# Mutating a minibinder against a Trm112 family protein

An isoleucine on a short helix near the target's N terminus marks this site, offering a binder both a hydrophobic side chain and a backbone hydrogen bond. The target is a Trm112 family protein from a Gammaproteobacteria bacterium, and the binder is a helical miniprotein of 93 residues. All structures and outcomes here are computed predictions, with no experimental check.

Target sequence: MDKKLLSILCCPVTHKGLSLARSSVLSSVNTAIEAGELLNRDGAVVTEKLKEALVTDDGKTLYPINDGIPVLLEGEACALDQLR

Starting design: GSIKEEIVEEIKTNPEAKREFIKFIKRIIGLGVVKSEDQEELMVELMLEQFISPKNPKKAISILEKAIEQSKNPKLVKLLRKAIKYIKSKENN

At the start, binder I29, V33 and K35 make backbone hydrogen bonds with target L72, C10 and I8, respectively. Binder helix 3 lies against target K4, L5 and I8. Further along, binder F51, N56 and K59 meet the target loop that carries D67 and I69.

## The loop after helix 2 and its flanking helices

V33L/K59E is a poorer predicted binder than the start. Binder V33 sits against target L9 and L72, while K59, in helix 4, forms a salt bridge with target D67. Leucine may crowd the first site and glutamate may repel the aspartate, but the mutant cannot be placed reliably on the target, so neither idea can be checked.

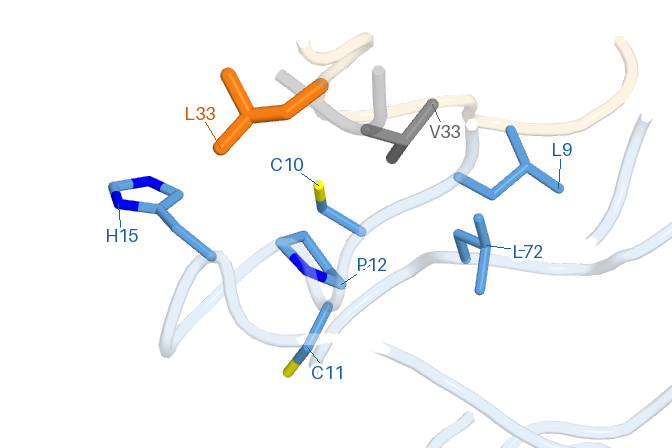
V33L near target L9, C10, P12 and L72, with the old side chain gray, the new one orange and target residues blue. The close-ups each come from a single predicted structure, whose polar contacts are dashed; a bond that most other predictions lack is treated as absent in the text.

With K35Y/L42K, the modelled interaction gets much weaker. Binder K35, in the loop, rests on target I8 and L9 and hydrogen-bonds to the backbone of S7, while binder L42 covers I8 from helix 3. Both mutations therefore alter the surroundings of that isoleucine. No dependable binding arrangement emerges, and this pair alone cannot show which matters more.

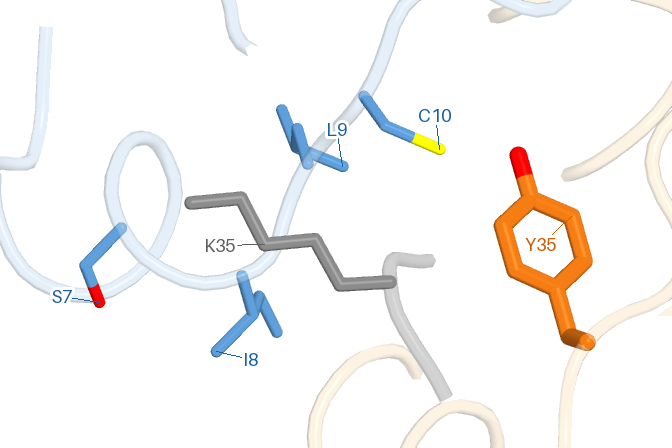
K35Y laid onto the earlier design's pose, beside target S7, I8, L9 and C10.

I29V/Q50G is predicted to be harmful. Binder I29, in helix 2, leans on target P70, whereas Q50, in helix 3, only grazes target D2 and G68. Valine offers less hydrophobic surface and glycine tends to loosen helices. Either could contribute, though the mutant's position on the target is too uncertain to tell.

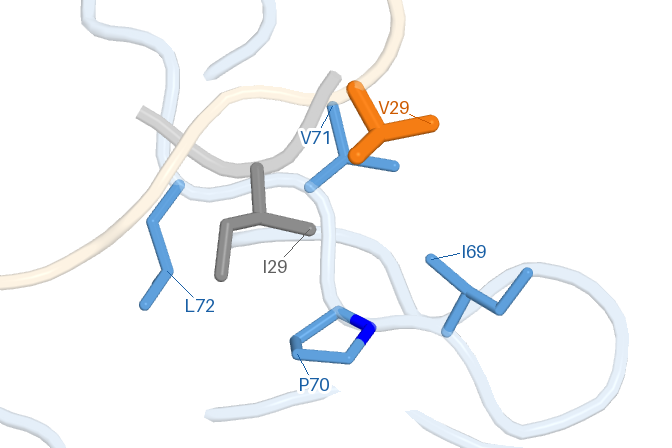
I29V laid onto the earlier design's pose, with target I69, P70, V71 and L72.

M47E/F51M makes a much poorer predicted binder. In the starting helix 3, M47 contacts target L5 and F51 contacts target I69. The mutant has no trustworthy pose, plausibly because it brings a charge to a hydrophobic surface while also giving up an aromatic ring.

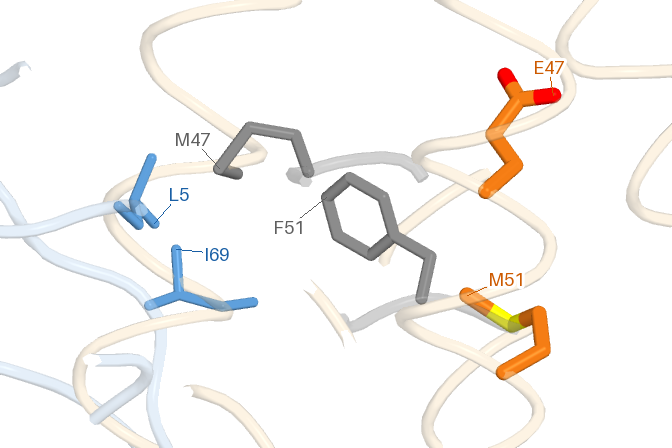
M47E/F51M laid onto the earlier design's pose, near target L5 and I69.

I28M/L46D is predicted to be very harmful, so the start remains the best design so far. Binder I28 lightly brushes the target loop around P70, and binder L46 lies on target K4 and L5. Aspartate is short, charged and unfavorable in helices, which makes it a reasonable suspect. However, the new contacts are unresolved and I28M may share the blame.

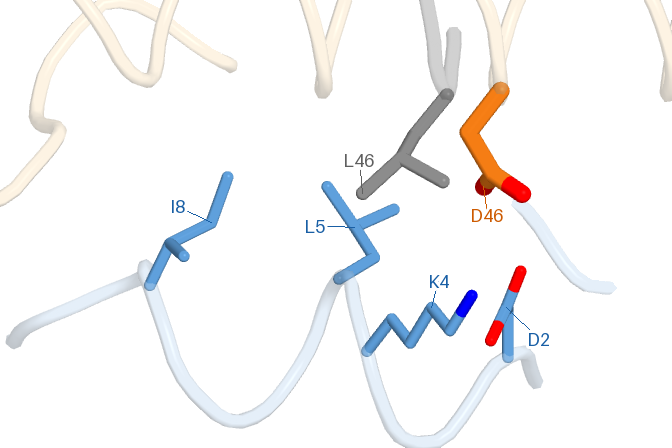
L46D beside target D2, K4, L5 and I8.

L31I gives a better predicted binder and is carried forward. This loop residue only skims target P12, both as leucine and as isoleucine, so the contacts do not explain the gain.

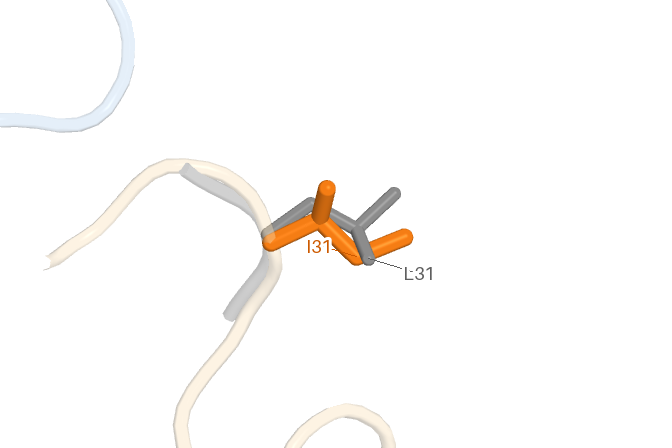
L31I, with no target residue close enough to be drawn.

## Around the target's N-terminal helix

When K35Y alone is added to the L31I design, the modelled interaction gets much weaker, and again no reliable pose is found. Lysine's slender, flexible chain can run along target I8 and L9 and still reach the S7 backbone, which a rigid ring probably cannot do. K35Y could thus account for the earlier K35Y/L42K result, leaving the effect of L42K unknown.

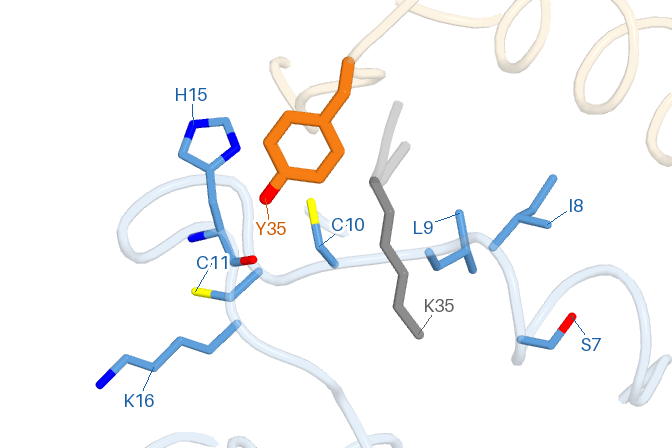
K35Y laid onto the earlier design's pose, with target residues including S7, I8, L9, H15 and K16.

Q39D/L42Q is predicted to be harmless, but brings no gain and is not kept. Both helix 3 positions contact target I8 before and after. They appear to tolerate polar side chains, perhaps because the polar tips can stay in water while the carbon atoms meet the isoleucine.

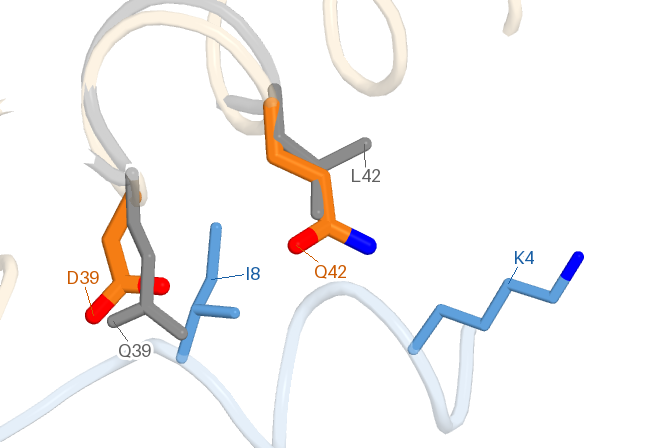
Q39D/L42Q next to target K4 and I8.

R27K/V34L is predicted to be helpful and joins L31I in the best design so far. Binder position 27, in helix 2, stays at the fringe of target L73. In the loop, V34 hardly reaches target I8 and C10, whereas the longer L34 settles against I8, and neighboring K35 gains packing with target S7. Fuller coverage of the target helix is a plausible cause, although neither mutation is tested alone.

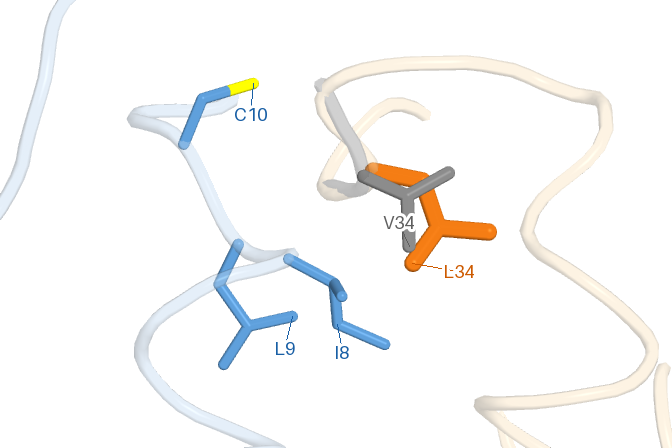
V34L beside target I8, L9 and C10.

## Along the target loop from D67 to L73

I29F/L46H leaves the modelled interaction about the same and is set aside. Binder F29 keeps the backbone bond to target L72 but packs against I69 in place of P70. Binder H46 still lies on target K4 and L5, and adds packing and a hydrogen bond with D2. The binder loop also rearranges its contacts: I31 picks up target P70 and L72, V33 trades target L9 and L72 for C10, and L34 leaves target I8. Gains and losses may simply cancel.

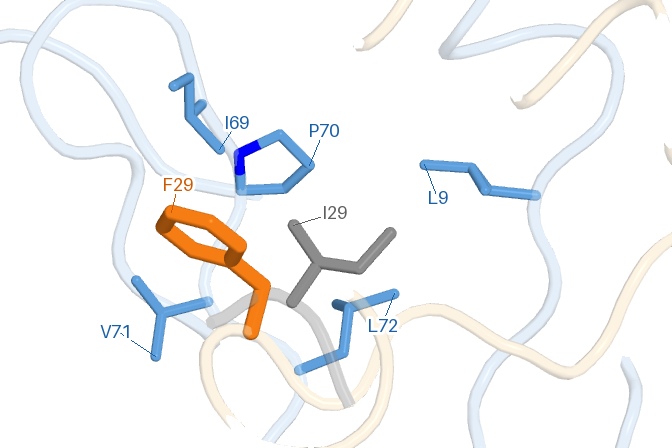
I29F among target L9, I69, P70, V71 and L72.

With Q39N/P54M the modelled interaction gets stronger, and both mutations are kept. Binder N39 contacts target I8 just as glutamine does. P54, in the loop after helix 3, has no lasting target contact, but M54 reaches target D67 and I69.

Nearby, binder M47 moves from target L5 to I69, and binder Q50 now rests on target G68 and hydrogen-bonds to the D67 backbone. Binder K55 gives up its salt bridge with target E52 and its contact with D67. A flexible hydrophobic side chain at 54 may help the binder close around I69, though N39 could also contribute.

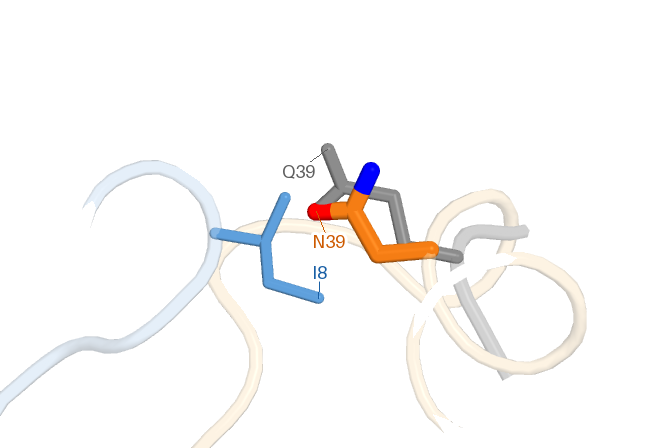
Q39N beside target I8.

I28V/I29V is a much poorer predicted binder than the best design so far. Binder V29 retains the backbone bond to target L72 but loses the packing on P70, and the light contacts of position 28 shrink to target I69 alone. Binder V33 also loses target P12. Shortening two adjacent helix 2 side chains may leave this patch underpacked, with no neighbor filling in.

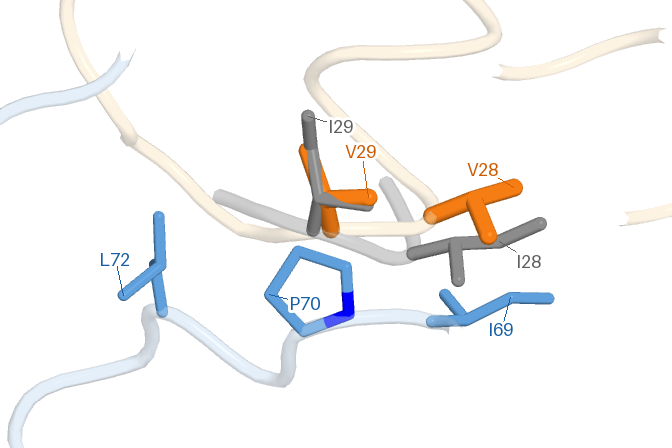
I28V/I29V near target I69, P70 and L72.

## The L9, P12 and L72 patch and the adjoining loop

V33G/Q50N is predicted to be very harmful. Binder G33 keeps the backbone bond to target C10 but has no side chain to lay against L9, P12 and L72. Binder N50, shorter than glutamine, loses the hydrogen bond to target D67 and only grazes that loop. Either loss could matter.

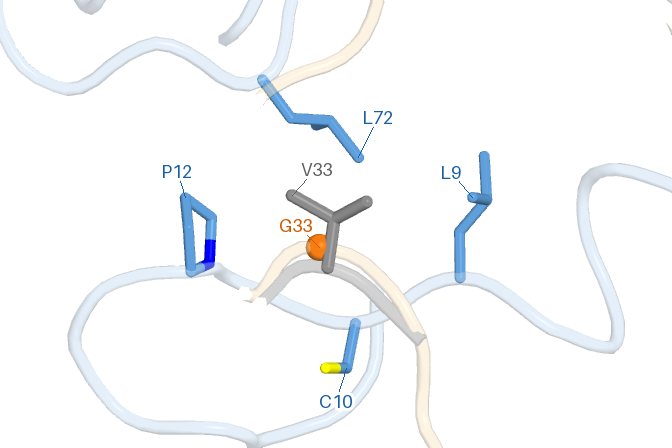
V33G with target L9, C10, P12 and L72.

M54F/N56D weakens the modelled interaction. Binder F54 meets target D67 and I69, as methionine does, while position 56 loses its faint contact with D67. These small differences explain little. The new aspartate may be repelled by D67, or the ring may fit less well than a flexible chain.

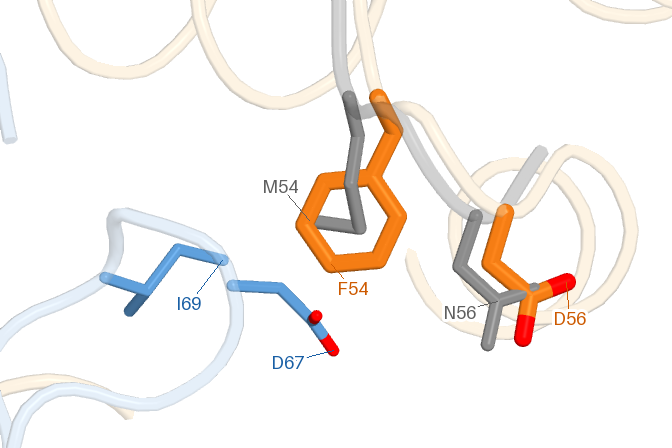
M54F/N56D beside target D67 and I69.

K27M/I29S is about as good a predicted binder as the best design so far, and is not adopted. Binder M27 drops the marginal contact with target L73, and S29 keeps only the backbone bond to target L72. Binder I31 now covers target L9 and P70, while V33 shifts from target L9, P12 and L72 to C10. I31 also takes over P70 in the F29 mutant but not in I28V/I29V, which suggests that this compensation matters more than the size of residue 29.

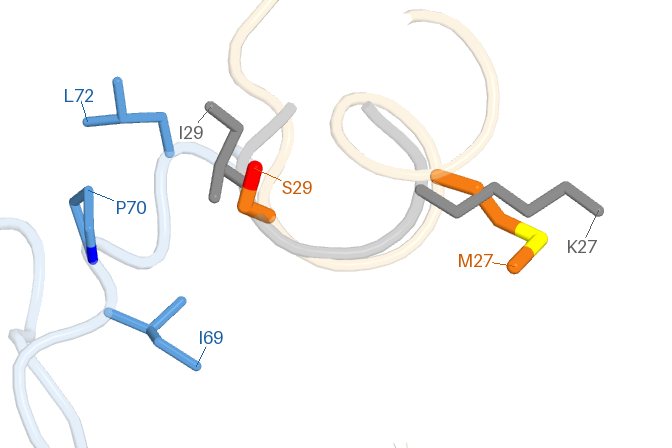
K27M/I29S near target I69, P70 and L72.

V33G on its own makes a much poorer predicted binder, so the earlier large loss does not require Q50N. The backbone bond to target C10 survives, but the packing on L9, P12 and L72 is gone. Binder K35 gains contact with target C10, and binder L42 comes off target I8. Valine probably supplies hydrophobic contact and may also restrain the loop.

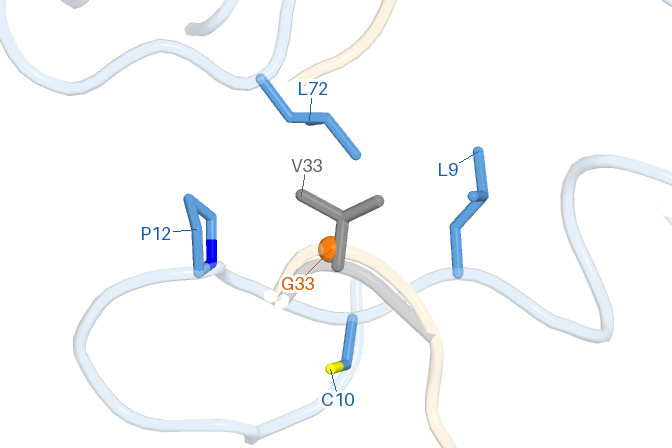
V33G beside target L9, C10, P12 and L72.

## The whole interface

The best design overall carries R27K/L31I/V34L/Q39N/P54M. It is a far better predicted binder than the start, and its interface is modelled with confidence.

Final design: GSIKEEIVEEIKTNPEAKREFIKFIKKIIGIGVLKSEDNEELMVELMLEQFISMKNPKKAISILEKAIEQSKNPKLVKLLRKAIKYIKSKENN

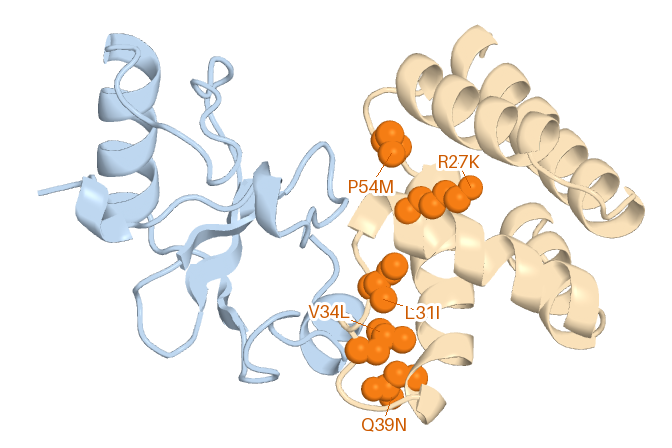
The final complex, with the target pale blue, the binder pale orange and side chains that differ from the start as orange spheres.

The predictions favor a binder that makes backbone hydrogen bonds to target L72, C10 and I8 from positions 29, 33 and 35, and surrounds them with hydrophobic packing. The clearest preferences lie in the binder loop: isoleucine over leucine at 31, valine over glycine at 33, and lysine over tyrosine at 35.

Paired mutations give less certain support to binder L34 against target I8, and to binder M47, F51 and M54 around target I69. Target D67 appears well served by a hydrogen bond from binder Q50 to its backbone and a positive charge from binder K59. Binder positions 39 and 42 accept polar residues, 46 accepts histidine, and 29 seems able to vary when a neighbor covers target P70.

Above all, the predictions argue against glycine at 33 and tyrosine at 35. They also disfavor valine at both 28 and 29 and, on the evidence of paired mutations only, acidic residues at binder positions 46, 47, 56 and 59, which face hydrophobic surface or the target's own aspartates.